# Shaping a minibinder against a LysR family regulator

The target was a LysR family transcriptional regulator from Alphaproteobacteria, possibly a single domain of the full protein. Its binding site combined a stretch of strand, an adjacent loop bearing a tryptophan, and helical surfaces carrying aromatic, polar and charged side chains.

Target sequence: MKETAKFPDSIELRHLRYFIAAAEHGSFRKAGSSLGLSQSAISRCIADLEDRMGASLFHRHAWGVSQTFAGQRFLHRARRAIKTIDEGAHEVAAAGRSEQGRGQCPGWWCRRPRAEPSA

Starting minibinder, 64 residues: PPGPDEANVYGATYNKDDNPVYMRITMKKKDLTHDKMMARLKAKVREHLKGYDEDEVSIMKVDQ

A model of the two together, with the target as the first chain:
Amino acid sequence: MKETAKFPDSIELRHLRYFIAAAEHGSFRKAGSSLGLSQSAISRCIADLEDRMGASLFHRHAWGVSQTFAGQRFLHRARRAIKTIDEGAHEVAAAGRSEQGRGQCPGWWCRRPRAEPSA
Amino acid sequence: PPGPDEANVYGATYNKDDNPVYMRITMKKKDLTHDKMMARLKAKVREHLKGYDEDEVSIMKVDQ
Repeated sequence: MKETAKFPDSIELRHLRYFIAAAEHGSFRKAGSSLGLSQSAISRCIADLEDRMGASLFHRHAWGVSQTFAGQRFLHRARRAIKTIDEGAHEVAAAGRSEQGRGQCPGWWCRRPRAEPSA
Repeated sequence: PPGPDEANVYGATYNKDDNPVYMRITMKKKDLTHDKMMARLKAKVREHLKGYDEDEVSIMKVDQ
């Protein structure tokens, strides 16, 4: 007896981060290197994600990996989800600094000197 | 149809309205690495698919 996967409570942010990295690098090994993780950590996370979704997201090839139809559609949505969360977290951090009586921070962080060394 | 030492590479990307476009290019089999396939697909978006995002390009299928 097969059951349809339930998405809202079963997918974690690390699933999205690892999935996006694997898709962008075309390789679980390279994705692992970019995230400071082993290839096996990436592979297990992707397998878990695919199990939860009930669909394969990658095709394997000699040269690396590509997206299934489901995979390319999910990649698009996953990128948007991560971007939205990152933007929200940034807004919270900026608002917290403003509430401490300092000047508005978007100018401080957005205008950080692009050419000046931090040291 | 590709020649004997060529392959078709299929990809997808999206515009700002979340509408997909699917693409095909032909490449030599010796050039079938992720980086080369991605570069070629991104170039096609840049040159021929105005309004679509080359940073959203994904590789879907290689058909030999």

All structures and changes in binding described here were predicted by computation, and none was measured.

In the starting model, the binder's third strand ran alongside the target's S66 and Q67. Binder residues Y14, Y22 and M60 gathered around the target's Q72, while binder D18 and D/E-type acidic chemistry at E56 met the target's H76 and nearby arginines. The binder's H34, M37, I59 and V62 surrounded the target's W63.

Each variant carried mutations in the binder and was compared with the parent sequence, meaning the best design up to that point.

## The acidic residues facing the target's helix

D18G was a predicted loss for binding. On the binder's second strand, D18 had rested against the target's H76, hydrogen-bonded to it, and formed salt bridges with target R77 and R80. Glycine only grazed that histidine, and a new hydrogen bond from binder Y14 to the backbone of target Q72 did not compensate. Losing a negative charge beside two arginines was the likely cost, so D18 stayed.

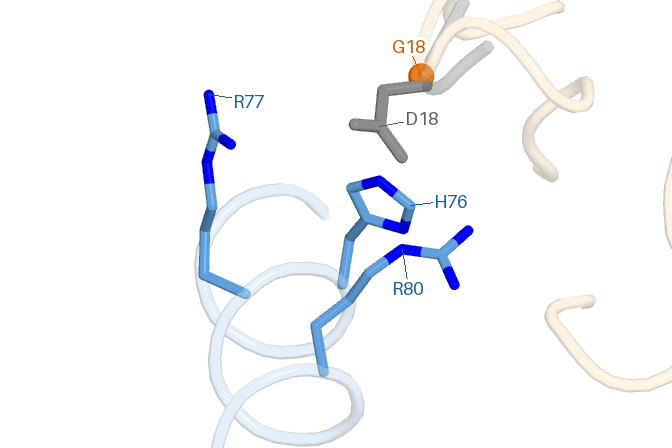
D18G beside target H76, R77 and R80, with the old side chain in gray, the new residue in orange and the target's residues in blue. These views use one predicted model apiece and draw its polar contacts as dashes; the description keeps to bonds found in a majority of the models.

Next came E56D, and predicted binding improved. The shorter acid in this binder loop kept the hydrogen bond to target H76, along with the salt bridge and backbone hydrogen bond to target R79. It also settled against the histidine, and binder V57 gained a backbone hydrogen bond to the arginine, although binder Y22 lost its bond to target Q72. Aspartate seemed to offer the same charge with a closer fit, and E56D was carried forward.

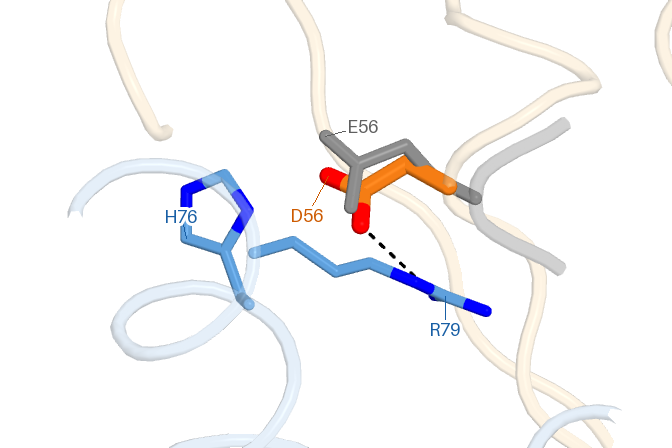
E56D with the target's H76 and R79.

## Around the target's W63

For H34F with S58A, the direction of predicted binding was upward. In the binder's helix, H34 had touched target H25 and G26 and hydrogen-bonded to the backbone of target A23. Phenylalanine gave up that bond but lay across the target's E24, H25, G26 and W63. On the third strand, A58 rested on target Q67, which serine had only brushed. Binder Y22 regained its hydrogen bond, while V57 lost its own.

Broader nonpolar packing was a plausible explanation, though neither mutation could be credited alone. Both entered the parent sequence.

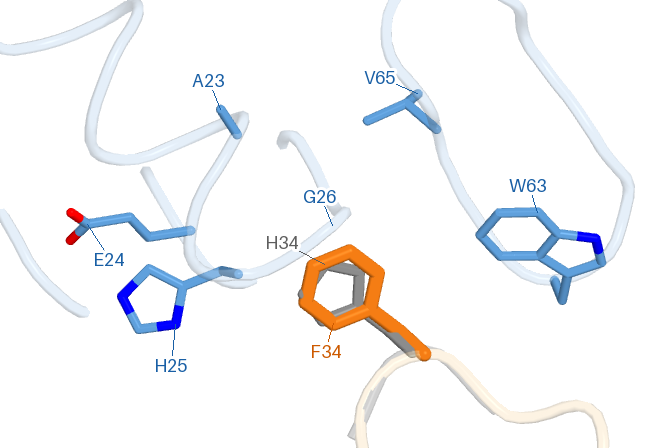
H34F among the target's A23, E24, H25, G26, W63 and V65.

Against the parent sequence, V62F likely lost on binding, according to the prediction. Both side chains at this third-strand position contacted target W63. Binder I59 lost its packing against target S66, while binder V57 recovered its backbone bond to target R79. The larger ring may have shifted the strand without finding another partner, and V62 was retained.

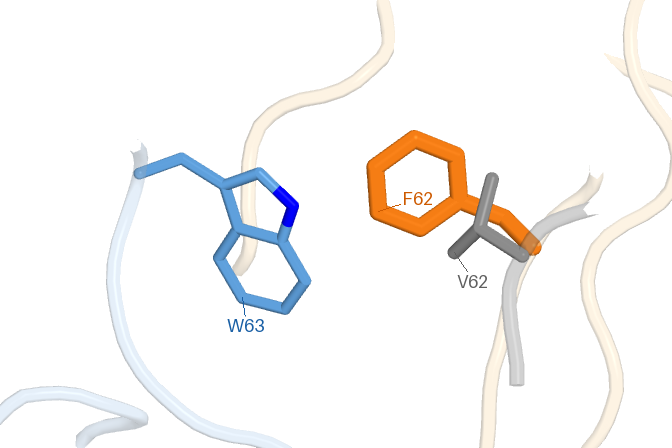
V62F next to the target's W63.

## The binder's sheet and its surroundings

Together, Y22L, M60K and K61Q were a large predicted loss for binding. Binder Y22 and M60 had both leaned on target F69 and engaged target Q72, whereas binder K61 had scarcely reached target S66. The variant could not be placed reliably on the target, so its contacts were unknown. Removing a ring and introducing a charge beside the target's phenylalanine could each have hurt. None of the three was kept.

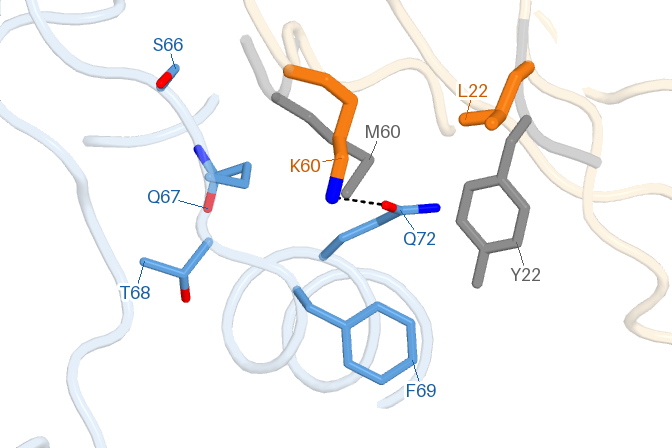
M60K and Y22L with the target's S66, Q67, T68, F69 and Q72.

When the mutation was D55Q, computed binding worsened. D55, in a binder loop, had made only glancing contact with target R79. Glutamine gained a backbone hydrogen bond to that arginine, but neighbouring D56 lost one, and binder Y22 lost its bond to target Q72. Added packing by binder Y14 on target Q72 and binder I59 on target W63 apparently fell short of repaying this, and D55 remained.

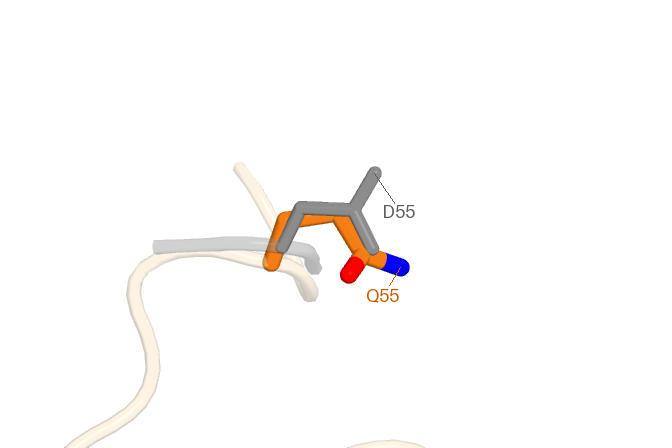
D55Q, with no target residue near enough to be drawn.

For D56W with M60H, predicted binding moved sharply downward. The pair removed the acid that bridged to target R79 and the methionine that lay against target F69 and Q72. No dependable bound arrangement emerged to show what the new rings did. Either loss might have been responsible, and the parent sequence stood.

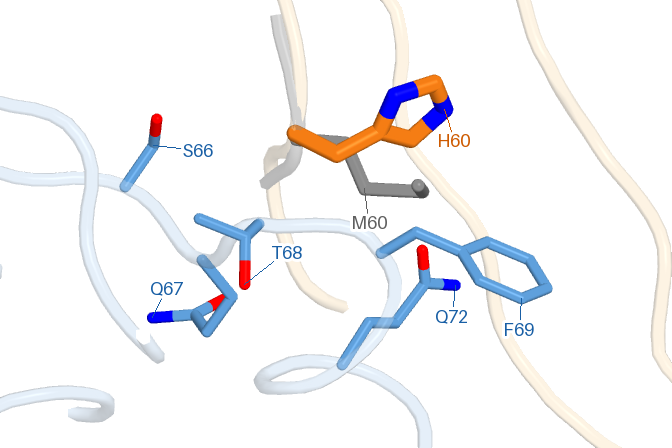
M60H with the target's S66, Q67, T68, F69 and Q72.

Against the parent sequence, A12K, L32Y and M37V together were expected to lose heavily on binding. On the binder's first strand, A12 had contacted target Q72. The binder's helical M37 had packed against target W63, which its loop residue L32 only skimmed. The variant's placement was too uncertain to interpret. A long, positive lysine near target R73 was one possible problem, and shortened reach at position 37 another. All three were discarded.

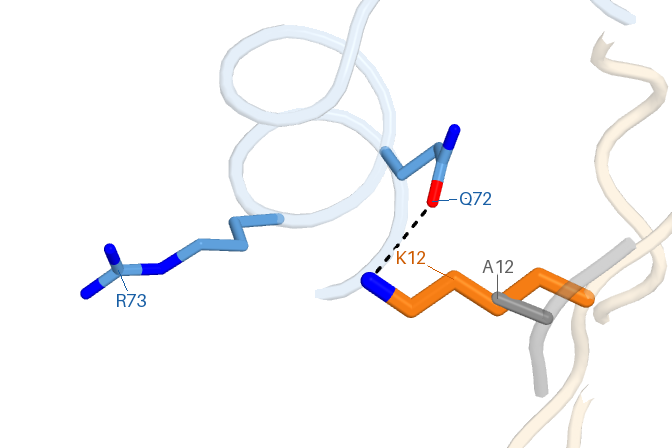
A12K near the target's Q72 and R73.

Y14F with M37F was a loss for modelled binding. Without its hydroxyl, binder residue 14 on the first strand still touched target Q72 and H76 but no longer hydrogen-bonded to the glutamine. Binder F37 contacted target W63, as methionine had, and a backbone bond to target R79 passed from binder D56 to V57. The missing hydroxyl was a reasonable suspect, but its effect could not be separated from the added bulk at 37. Neither mutation was retained.

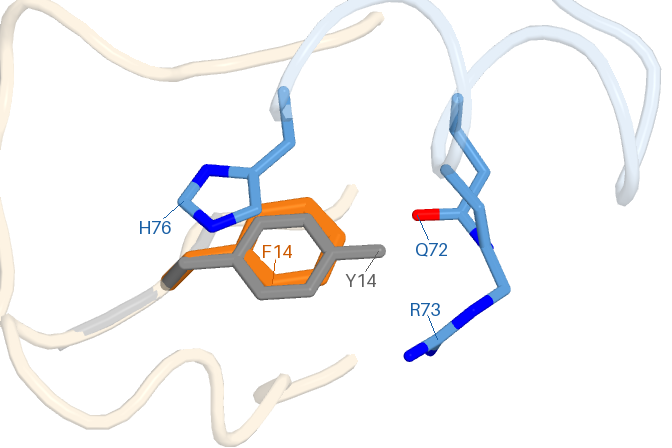
Y14F with the target's Q72, R73 and H76.

The next variant combined Y14R, Y22F and A58D, and predicted binding worsened greatly. It replaced both binder tyrosines that had hydrogen-bonded to target Q72, and put an acid where alanine had sat against target Q67. Partly burying a carboxylate is generally costly, but without a trustworthy model of the complex that explanation remained conjecture. The parent sequence was unchanged.

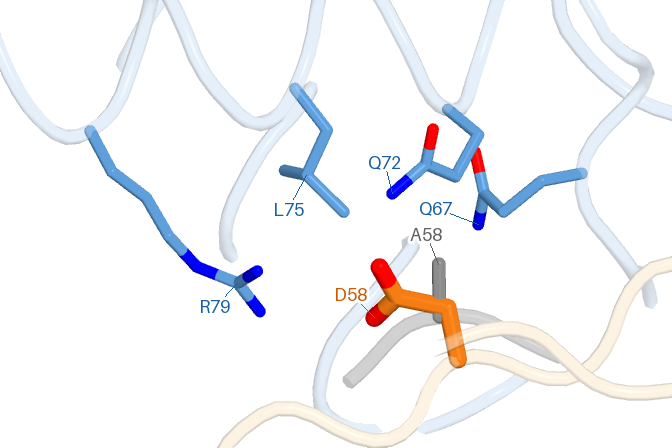
A58D with the target's Q67, Q72, L75 and R79.

## The binder's helix and the adjoining strand

For F34L, I59T and M60V together, the predicted direction for binding was steeply downward. Binder F34 had covered target residues 24 to 26 and W63. Binder I59 had contacted target S66 and paired its backbone with target Q67, while binder M60 had reached target F69 and Q72. The new contacts could not be established, but shrinking three hydrophobic side chains at once probably removed too much packing. The variant was dropped.

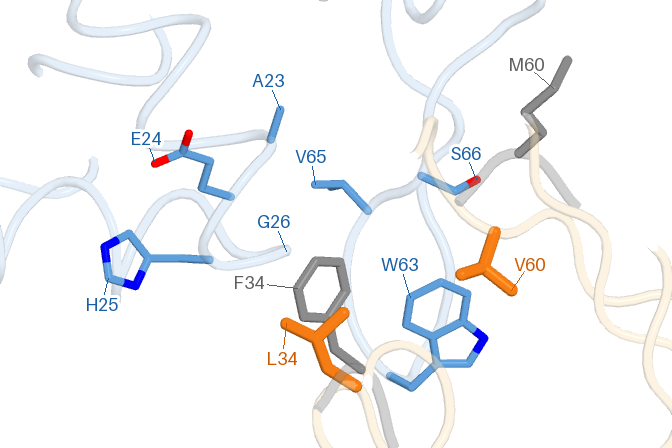
F34L and M60V, laid onto the earlier design's pose, with target A23, E24, H25, G26, W63, V65 and S66.

Against the parent sequence, F34M alone was predicted to lose on binding by a wide margin. Methionine still touched target H25, G26 and W63 but no longer packed against target E24. Binder I59 lost its packing on target S66, and binder V57 gained a backbone bond to target R79. These modest shifts did not fully explain so large a drop. A flat, rigid, nonpolar ring may have suited this surface better than a flexible chain, and F34 stayed.

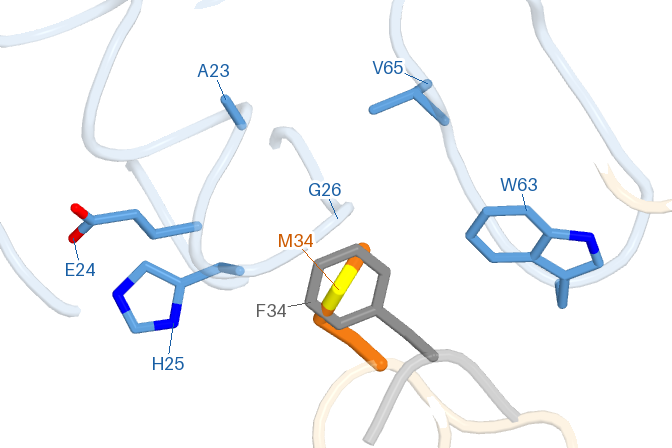
F34M among the target's A23, E24, H25, G26, W63 and V65.

K30S, M37I and M38K together were a predicted gain for binding. Binder loop position 30 had no lasting contact with the target before or after. In the helix, I37 maintained the packing on target W63. Binder K38, replacing a methionine with no steady partner, formed a salt bridge with target E24 and a hydrogen bond to its backbone. Binder I59 also gained contact with target W63, and binder V57 bonded through the backbone to target R79.

The new charge pair was an attractive explanation, though this variant did not isolate it. All three mutations joined the parent sequence.

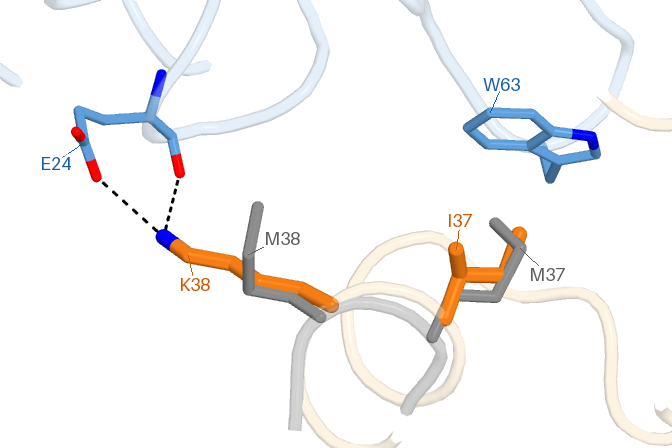
M37I and M38K with the target's E24 and W63.

With the reversal I37M, computed binding worsened. Methionine still contacted target W63, and binder A12 gained packing on target Q72, but binder I59 lost its contact with the tryptophan. Binder K38 also lost its salt bridge to target E24 and lay near the like charge of target R79. Isoleucine therefore mattered in this background, perhaps because its branched shape helped position its neighbours, and it was kept.

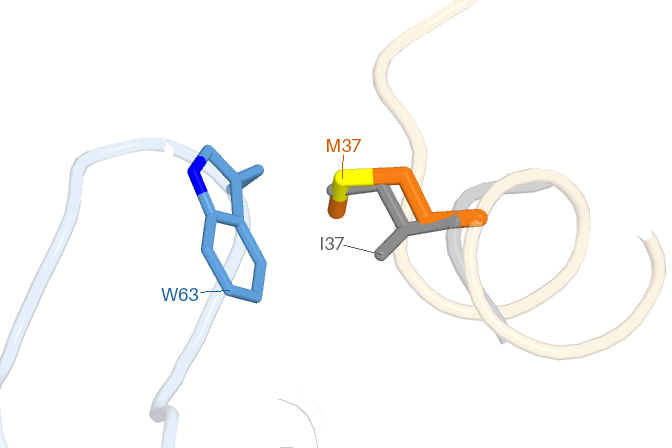
I37M beside the target's W63.

## The sheet and the rim of the interface

For A12F with A58D, modelled binding went strongly downward. In this parent sequence, binder A58 rested on target Q72, and binder A12 lay just within reach of it. The variant had no reliably defined position on the target. This region may have had little room for bulk or charge, although A58D was never tested alone. Both alanines remained.

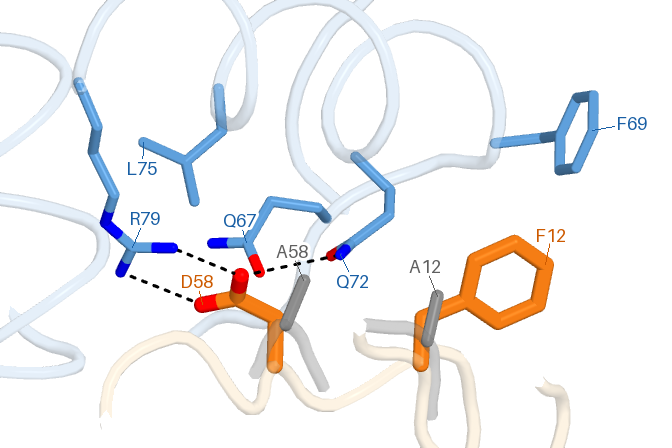
A58D and A12F with the target's Q67, F69, Q72, L75 and R79.

Against the parent sequence, K16F with I37V likely lost on predicted binding. Binder loop residue 16 only brushed target R80, whether lysine or phenylalanine. Valine, one carbon smaller than isoleucine, no longer held steady contact with target W63. That pointed to position 37 as the likelier cause without excluding an effect at 16, and neither mutation was adopted.

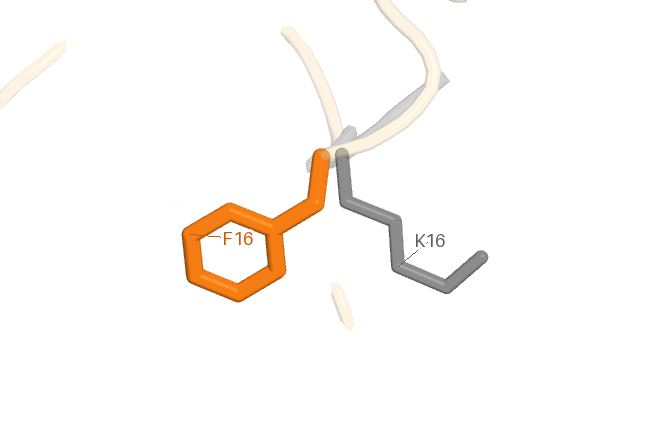
K16F, with no target residue close enough to appear.

K16N with M60K was a large predicted loss for binding. Binder K16 had hardly touched target R80, whereas binder M60 had packed against target F69 and Q72 and made a backbone hydrogen bond to target S66. The complex could not be modelled with confidence. A charge in place of that methionine seemed the more probable cause, and the parent sequence was retained.

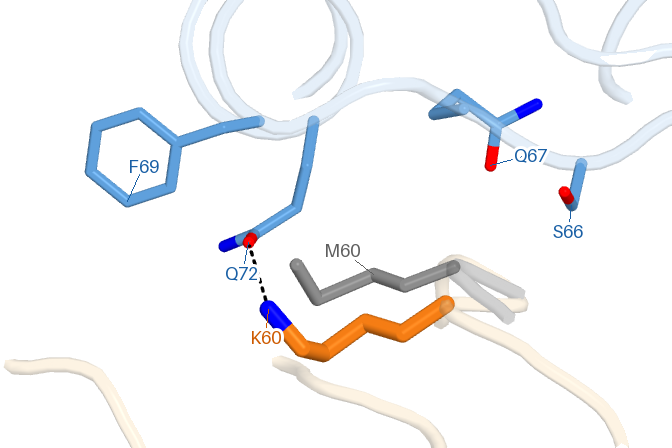
M60K with the target's S66, Q67, F69 and Q72.

## The whole interface

The best design carried K30S, H34F, M37I, M38K, E56D and S58A. It was predicted to bind far better than the starting design, and its interface was modelled with confidence.

Final sequence: PPGPDEANVYGATYNKDDNPVYMRITMKKSDLTFDKIKARLKAKVREHLKGYDEDDVAIMKVDQ

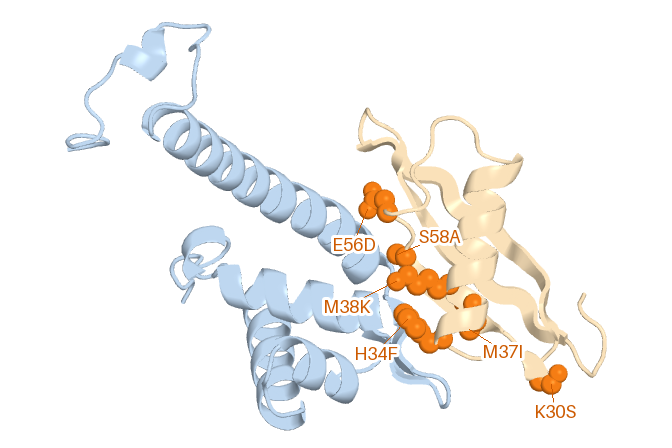
The whole final complex, with the target in pale blue, the binder in pale orange and the side chains that differ from the start as orange spheres.

Around the target's W63, the predictions favored closely fitted hydrophobic side chains: phenylalanine at binder position 34, isoleucine at 37 and valine at 62, alongside I59. Methionine at 34 or 37 and phenylalanine at 62 still touched the tryptophan yet fared worse, so shape appeared to count as well as contact.

Along the sheet, the favored design paired the backbone of binder I59 with target Q67, laid binder M60 and Y22 against target F69, and offered the hydroxyls of binder Y14 and Y22 to target Q72. Binder positions 12 and 58 stayed small. Every variant that replaced M60 fared far worse, although each also carried other mutations.

At the edges, the predictions favored complementary charges: aspartates at binder positions 18 and 56 facing the target's H76, R77, R79 and R80, and probably lysine at binder position 38 facing target E24. They argued against removing those acids or the ring at 34 and, less directly, against losing the tyrosine hydroxyls, adding bulk at 12, or placing charge at 58 or 60.